A tryptophan on a strand, close to the target's first helix, is the landmark of this binding site. It belongs to a DUF4440 domain-containing protein from Actinomycetes, shown here as a sequence that may be just one domain. The binder is a nanobody. All structures and binding effects below are computed estimates, and only experiments could confirm them.

Target sequence: MSTDILSTVLDTWKAAVDAHEPERVAELFTEDAIFQGLHPYSVGRAGVAAYYDAQPRGMTADYRIVETRRLAEDVVLGYAGVEFAFTDRPTLPVHLSVVARRTGDRWLIAHYQVSRL

Starting nanobody: QVQLQESGGGLVQAGGSLRLSCAASGSISSGDSMGWYRQAPGKQREFVAISYGSSTLLAGSVKGRFTISRDNAKNTVYLQMNSLEPEDTAVYYCNVLAGRGAYWGQGTQVTVSA

Backbone model:
Amino acid sequence: MSTDILSTVLDTWKAAVDAHEPERVAELFTEDAIFQGLHPYSVGRAGVAAYYDAQPRGMTADYRIVETRRLAEDVVLGYAGVEFAFTDRPTLPVHLSVVARRTGDRWLIAHYQVSRL
Amino acid sequence: QVQLQESGGGLVQAGGSLRLSCAASGSISSGDSMGWYRQAPGKQREFVAISYGSSTLLAGSVKGRFTISRDNAKNTVYLQMNSLEPEDTAVYYCNVLAGRGAYWGQGTQVTVSA
Repeated sequence: MSTDILSTVLDTWKAAVDAHEPERVAELFTEDAIFQGLHPYSVGRAGVAAYYDAQPRGMTADYRIVETRRLAEDVVLGYAGVEFAFTDRPTLPVHLSVVARRTGDRWLIAHYQVSRL
Repeated sequence: QVQLQESGGGLVQAGGSLRLSCAASGSISSGDSMGWYRQAPGKQREFVAISYGSSTLLAGSVKGRFTISRDNAKNTVYLQMNSLEPEDTAVYYCNVLAGRGAYWGQGTQVTVSA
């Protein structure tokens, strides 16, 4: 199921984010992934790692998949609500558009873009 | 097609240990992810641990108590569960994310008595 593919990828992403392990977050992305958090976009794993390294320790993510599309046998698009929780500031709700694709033997994030509500 | 068989569940007293195994049959590569989820009665299935590439990750609730390991020659993933608590009581499911999609085992019951 396309939802199961996306859930497995996003559960792993959440586990790495919650643990503050930015290099393990970056390993879930393709080498040419387009990534946009709430700062200007970057391309590739280094930008992903730098972004999550800069986040405060104790930040956690909770997500809820809203929509899933199987665009091809090896491509899944997801749309999710995400809440970032912090120890010292209000929870930040965003929406996430994500594309996962099979690259070689792995399902990896090729596109990640958030927006505020 | 991938088929998964979990084993190693059972009844254990709090503080005890169990080791779960999940053997995969069919086409699995070393790049495919293998992991564990659990579902307690009346609750949603929740992530426990995953092995992917050369990395492993565990849910915060089991960190320090559980360890995940993988034997690629046997296409088998293991979950070593130490210092078990009654809150760990659940059906534990093996999960594989491979090229055609996500695959699930039938589950193995773990019951931790006080």

Numbering runs sequentially along each chain, without an antibody scheme. At the start, the binder's CDR3 loop sets Leu97 against that tryptophan, Trp107. Framework residues Tyr37 and Phe47 meet the target's Asp11, CDR2 covers a helical surface running from Thr12 to Leu28, and CDR1 reaches the target's Asp105. Each step makes one or two replacements in the best design so far, called the reference, and is compared with it.

The first step, Y52E in CDR2, is strongly disfavored by the calculation. The binder's Tyr52 rests on the target's Thr12 and Leu28 and hydrogen-bonds to the backbone of Arg24. With glutamate, the model finds no reliable placement for the nanobody. Trading a broad ring for a charge probably strips away important packing, and it puts an acid near the target's Glu27.

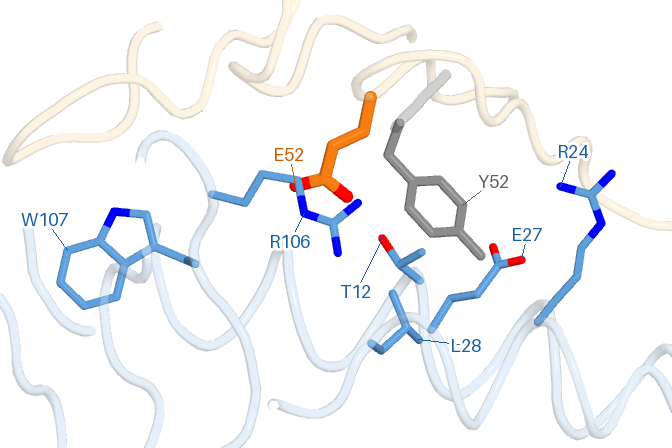
Y52E near the target's Thr12, Arg24, Glu27 and Leu28, with the old side chain in gray, the new one in orange and target residues in blue. Dashes in these pictures mark polar contacts in a single prediction; only those that persist from model to model count as bonds in the text.

With G99L in CDR3, the nanobody is predicted to bind better. Gly99 only grazes the target's Arg102 and Trp107. Leucine lies against Arg102, and its backbone forms a hydrogen bond with the target's Arg70. Arginine has a long hydrocarbon stem beneath its charged tip, which may explain why a nonpolar neighbor suits it. This design becomes the reference.

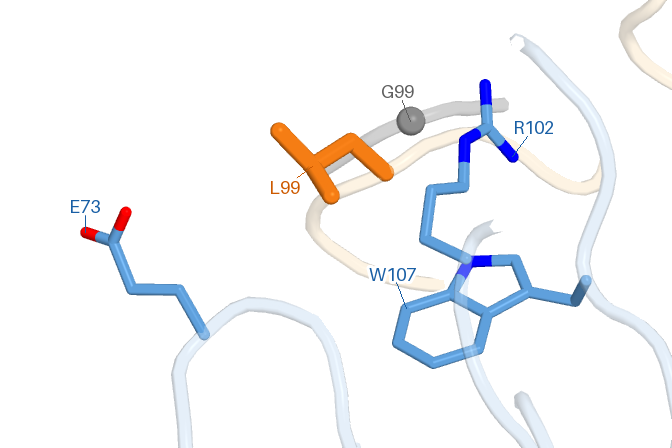
G99L beside the target's Glu73, Arg102 and Trp107.

L57I, in CDR2, is also favored by the calculation. Leu57 touches the target's Thr12, Ala15, Ala16 and Arg24, while isoleucine keeps only the two alanines. Nearby, the binder's Ser54 gains a hydrogen bond to the target's Glu27. Isoleucine branches closer to the backbone, and that shape may fit the flat alanine patch better despite touching less of the target. Ile57 joins Leu99 in the reference.

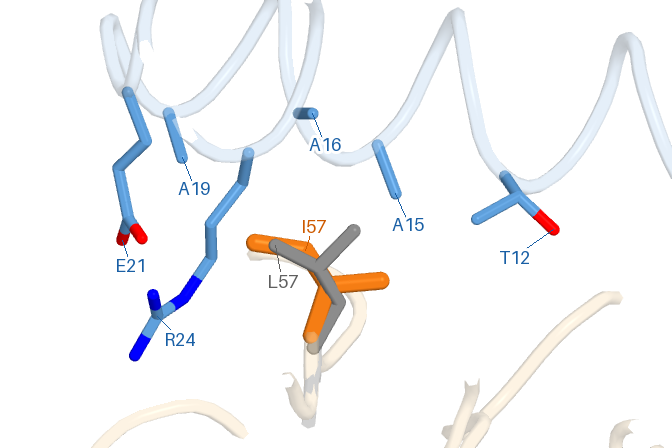
L57I facing the target's Thr12, Ala15, Ala16 and Arg24.

Next comes A98Y in CDR3, which leaves the nanobody much less likely to bind, by the model. Alanine and tyrosine both make a backbone hydrogen bond to the target's Trp107, so the ring adds no contact of its own. The binder's Leu99 picks up the target's Asp74, and the Ser54 bond to Glu27 disappears. These shifts hardly explain so large a drop, though the loop may struggle to accommodate the bulk.

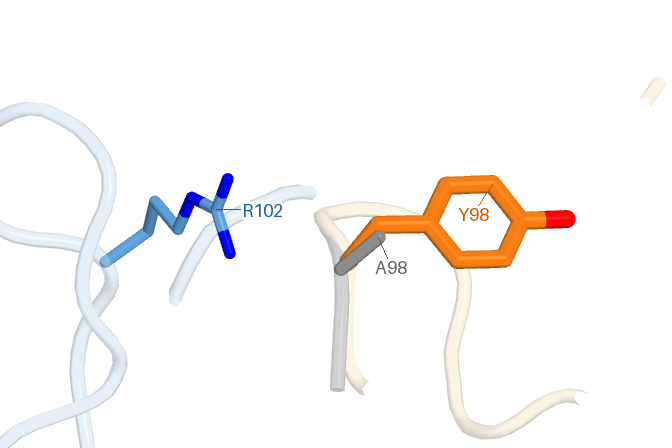
A98Y with the target's Arg102.

The CDR1 replacement D32N makes no clear difference to predicted binding. Asp32 forms a salt bridge with the target's Arg102, whereas neutral asparagine hydrogen-bonds to the backbone of Asp105. The binder's Ser29 also stops resting against Asp105. The salt bridge seems replaceable, perhaps because water competes well for charges at a protein's surface. The reference keeps Asp32.

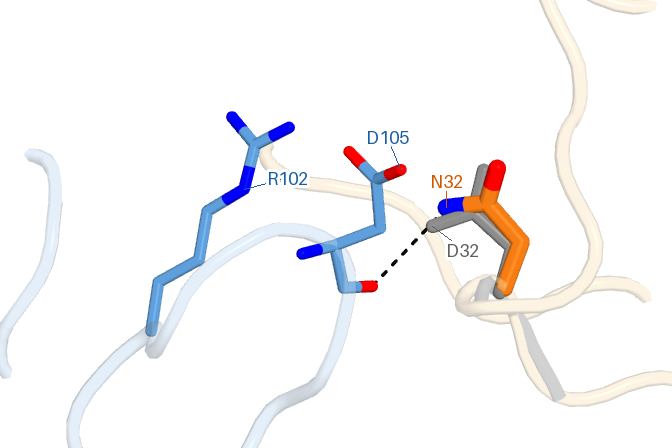
D32N next to the target's Arg102 and Asp105.

One step combines S55T in CDR2 with L99Q in CDR3, and the pair is predicted to bind far worse. Threonine preserves serine's contact with the target's Arg24 and its hydrogen bond to Glu27, and presses against Glu27 too, while the Ser54 bond is lost. Gln99 still meets Arg102 but gives up the reference leucine's contact with Glu73 and its backbone bonds to Arg70 and Trp107. The visible losses center on position 99, but either replacement could be responsible.

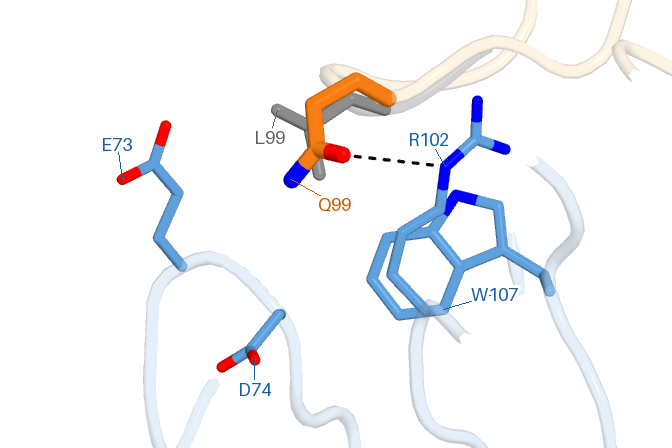
L99Q among the target's Glu73, Asp74, Arg102 and Trp107.

For L58E in CDR2, the calculation shows no real preference. Leucine and glutamate alike only brush the target's Ala15. A side chain so marginal to the interface can apparently switch from greasy to charged at little cost. The reference is unchanged.

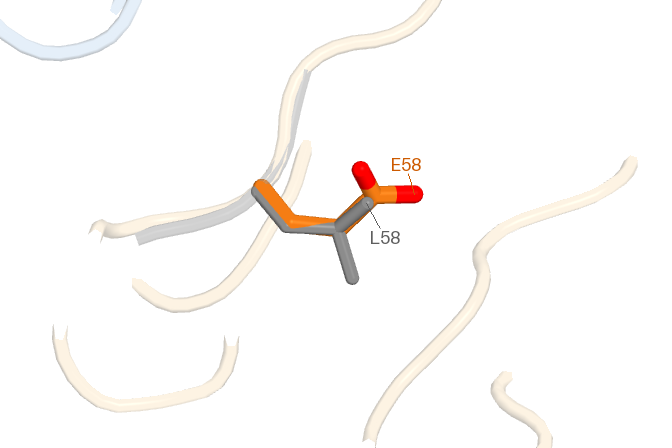
L58E, with no target residue close enough to be drawn.

Pairing G53E in CDR2 with L99A is disfavored by the calculation. Glu53 reaches the target's Arg106, which glycine scarcely touches, although no salt bridge appears. The binder's Tyr52 meets Arg106 too, and Ser54 loses Glu27. Ala99 retains the Arg102 contact and the backbone bond to Trp107 but lets go of Arg70 and Glu73. The cost could come from the smaller side chain at 99, the loss of glycine at 53, or both.

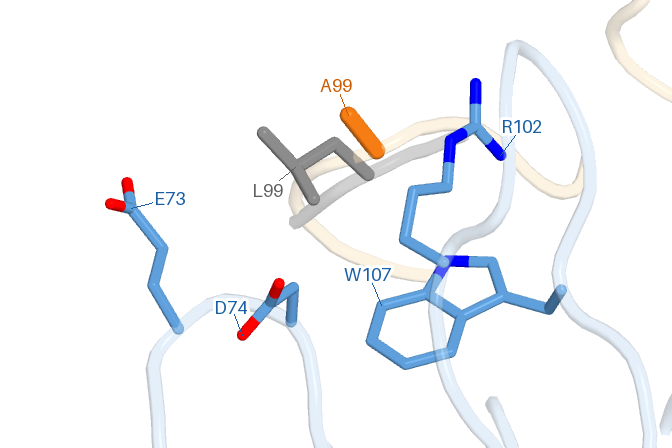
L99A with the target's Glu73, Asp74, Arg102 and Trp107.

After S29N in CDR1, the nanobody is about as likely to bind as before, by the model. Asparagine stays against the target's Asp105 but lacks serine's hydrogen bond to it. Elsewhere, the binder's Leu99 gains contact with Asp74 and the Ser54 bond to Glu27 drops out. Neither lost bond looks essential, but nothing improves, so Ser29 stays.

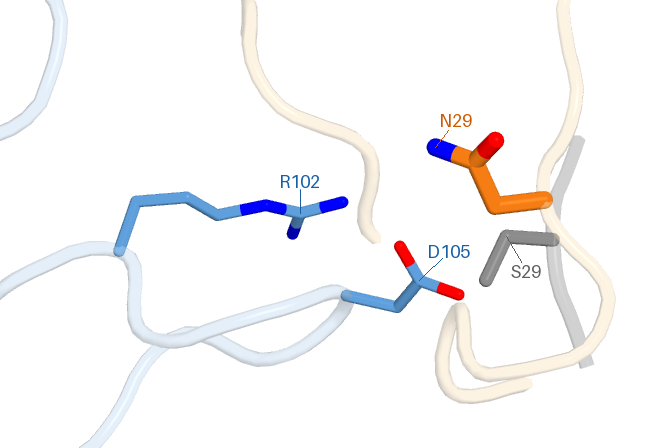
S29N near the target's Arg102 and Asp105.

S54A, in CDR2, is neither favored nor disfavored by the calculation. Removing the hydroxyl removes the hydrogen bond to the target's Glu27 and leaves only a faint contact. This is a useful control: the bond appears with L57I and vanishes in several poorer variants, yet deleting it directly changes little. It is therefore unlikely to explain those outcomes by itself. The reference retains serine.

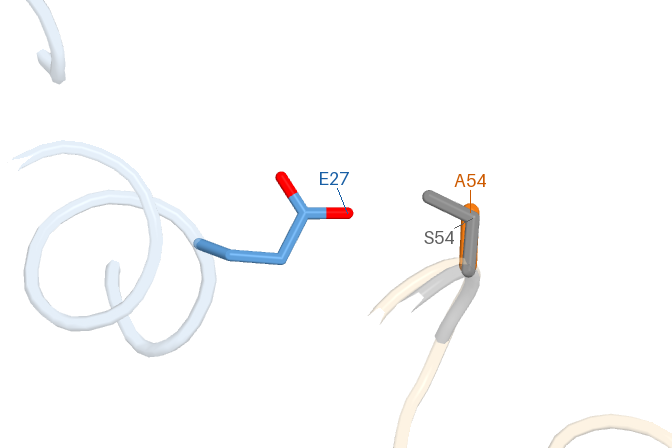
S54A opposite the target's Glu27.

Two CDR3 replacements, A98L and G101F, together make the nanobody far less likely to bind, by the model. In the reference, Ala98 bonds through its backbone to the target's Trp107, and Gly101 skims Met1 and Ile5. The variant has no trustworthy docked structure, so its contacts cannot be read. Crowding or a reshaped loop is plausible. The result echoes A98Y, but the two replacements cannot be separated here.

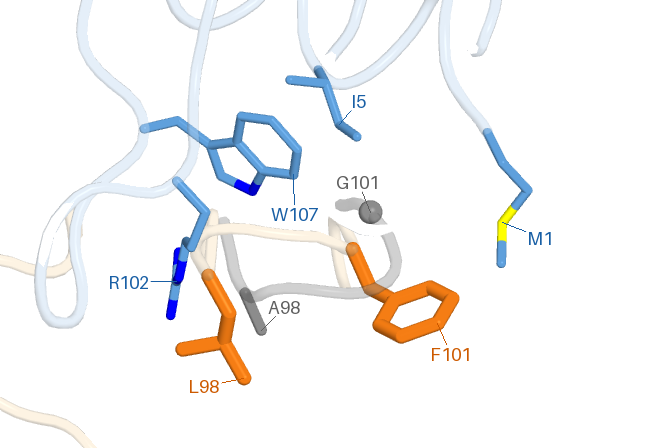
A98L and G101F laid onto the reference pose, with the target's Met1, Ile5, Arg102 and Trp107.

G53L on its own is predicted to bind much worse. Like glutamate earlier, leucine makes contact with the target's Arg106, and the binder's Ser54 loses its bond to Glu27. The contacts alone do not account for the drop. Since both designs with a side chain at 53 fare poorly, CDR2 may need glycine's small size or its unusual backbone freedom.

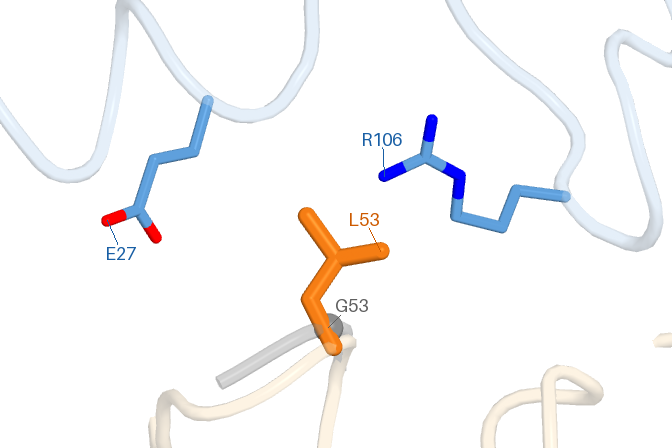
G53L near the target's Glu27 and Arg106.

The calculation disfavors the combination of S33Q in CDR1 and N95G at the base of CDR3. Both original residues lie at the fringe of the target's Thr8. Gln33 extends to Arg106 and bonds to the backbone of Trp107, while Gly95 makes no lasting contact. The binder's Leu97 gains a backbone bond to Arg102 and Leu99 meets Asp74, but Ser29 no longer rests on Asp105 and Ser54 loses Glu27. The new bonds evidently do not pay for the rearrangement, and neither replacement can be singled out.

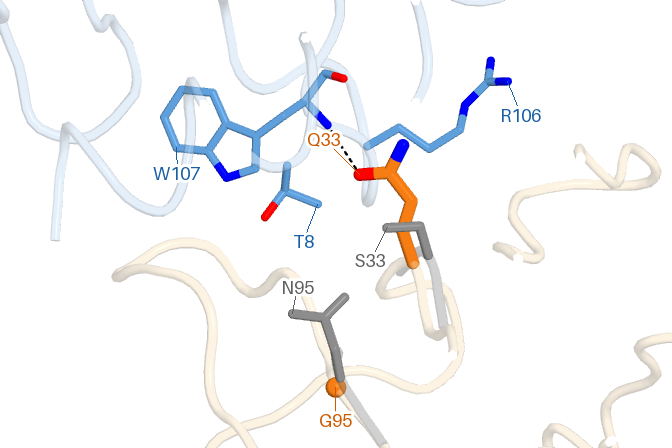
S33Q and N95G with the target's Thr8, Arg106 and Trp107.

With D32Y and L58E together, the nanobody is more likely to bind, by the model. Tyr32 gives up the salt bridge to the target's Arg102 and lies against Asp105, while Glu58 remains barely in touch with Ala15. The binder's Leu99 leaves Arg70 and Glu73 for Asp105, Ser29 loses its packing there, and Ile57 reaches the target's Glu21.

Because L58E alone changes little on the same reference, tyrosine is the likelier source of the gain. Removing the charge does not seem sufficient, given D32N, so the ring's broad surface may be what counts. Both replacements enter the reference.

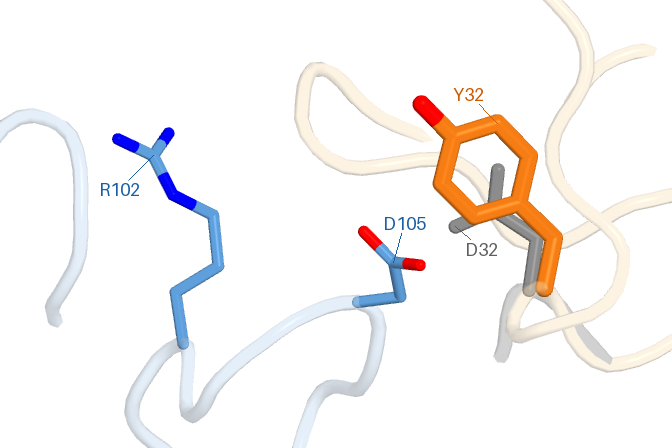
D32Y beside the target's Arg102 and Asp105.

T56E in CDR2 plus A102K in CDR3 is heavily disfavored by the calculation. Position 56 keeps its backbone bond to the target's Arg24. The binder's Lys102 touches Asp4, as alanine does, and adds a hydrogen bond to Thr8. Other contacts shift widely: the binder's Gly31 bonds to the target's Arg102, Tyr52 leaves Thr12 for Arg106 and the Trp107 backbone, and both Ser29's bond and Tyr32's contact with Asp105 are lost. Either long, charged side chain could be nudging the nanobody out of place.

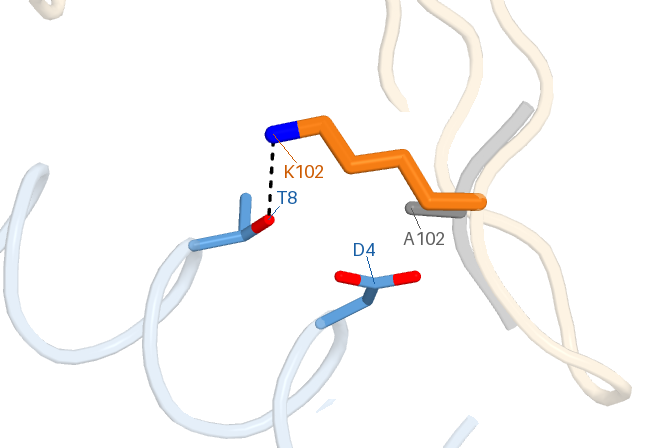
A102K near the target's Asp4 and Thr8.

The CDR3 replacement L97R is predicted to bind far worse. Leu97 nestles among the target's Ile5, Thr8 and Trp107, and with arginine the model cannot settle on a dependable complex. This largely nonpolar niche probably has neither the room for a longer side chain nor a good way to satisfy its charge.

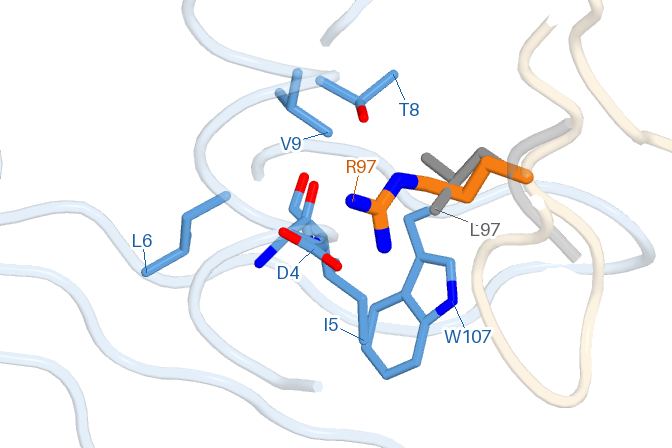
L97R laid onto the reference pose, with the target's Ile5, Thr8, Trp107 and their neighbors.

L99Y leaves predicted binding about level with the reference. Tyrosine keeps leucine's contact with the target's Arg102 and the backbone bond to Trp107. It loses Asp105, while the binder's Arg100 gains a salt bridge to the target's Glu73. The changes may offset each other, and there is evidently room for a ring here. Leucine stays.

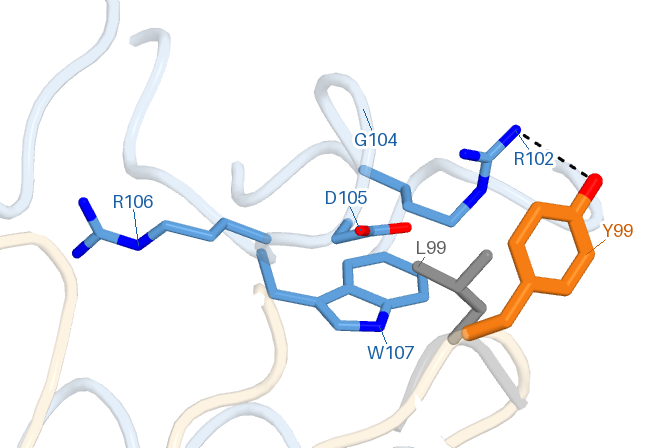
L99Y with the target's Arg102, Asp105 and Trp107.

With L99M, the nanobody is predicted to bind no better and no worse. Methionine reproduces leucine's contacts with the target's Arg102 and Asp105 and its backbone bond to Trp107, adding another backbone bond to Arg102. A similarly sized nonpolar side chain seems to do the same job, and the reference again keeps leucine.

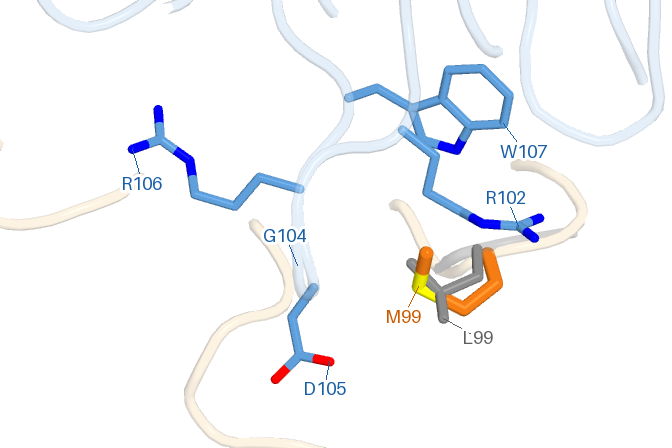
L99M alongside the target's Arg102, Asp105 and Trp107.

The best design overall carries D32Y, L57I, L58E and G99L. It is predicted to bind far better than the starting nanobody, and the model is confident in its interface, which also includes a salt bridge from framework Lys63 to the target's Glu21.

Final nanobody: QVQLQESGGGLVQAGGSLRLSCAASGSISSGYSMGWYRQAPGKQREFVAISYGSSTIEAGSVKGRFTISRDNAKNTVYLQMNSLEPEDTAVYYCNVLALRGAYWGQGTQVTVSA

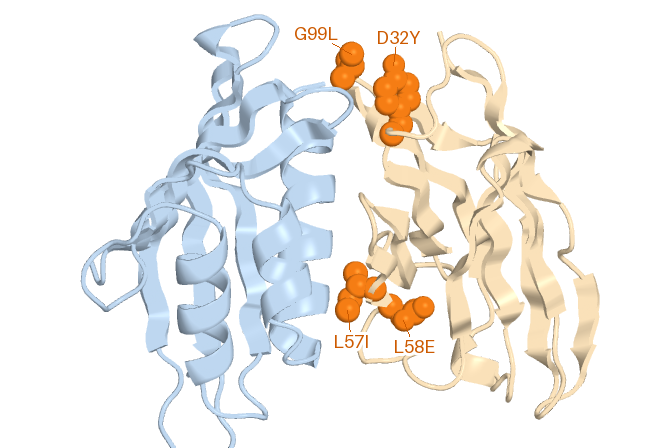
The whole final complex, with the target in pale blue, the binder in pale orange and the side chains that differ from the start as orange spheres.

Against this target, the predictions favor a binder built around two anchors: a nonpolar Leu97 among the target's Ile5, Thr8 and Trp107, and an aromatic Tyr52 across Thr12, Arg24, Glu27 and Leu28. The binder's Tyr37 and Phe47 cover the target's Asp11 and Ala15, and Ile50 covers Thr12, although none of the three is varied here.

Around that core, the calculation prefers the branched Ile57 on the target's Ala15 and Ala16, and probably a ring at position 32 against Asp105. Position 99 does best with a sizable, mostly nonpolar side chain along the target's Arg102, with leucine, methionine and tyrosine about equal. The binder's positions 29, 54 and 58 tolerate the alternatives tried.

The predictions argue against putting a charge in place of either anchor, and against bulk at the binder's Gly53 or Ala98. Charges at 56 and 102 also deserve caution, though they are tested only as a pair. In these models, the target rewards well-fitted packing more reliably than an extra hydrogen bond or salt bridge.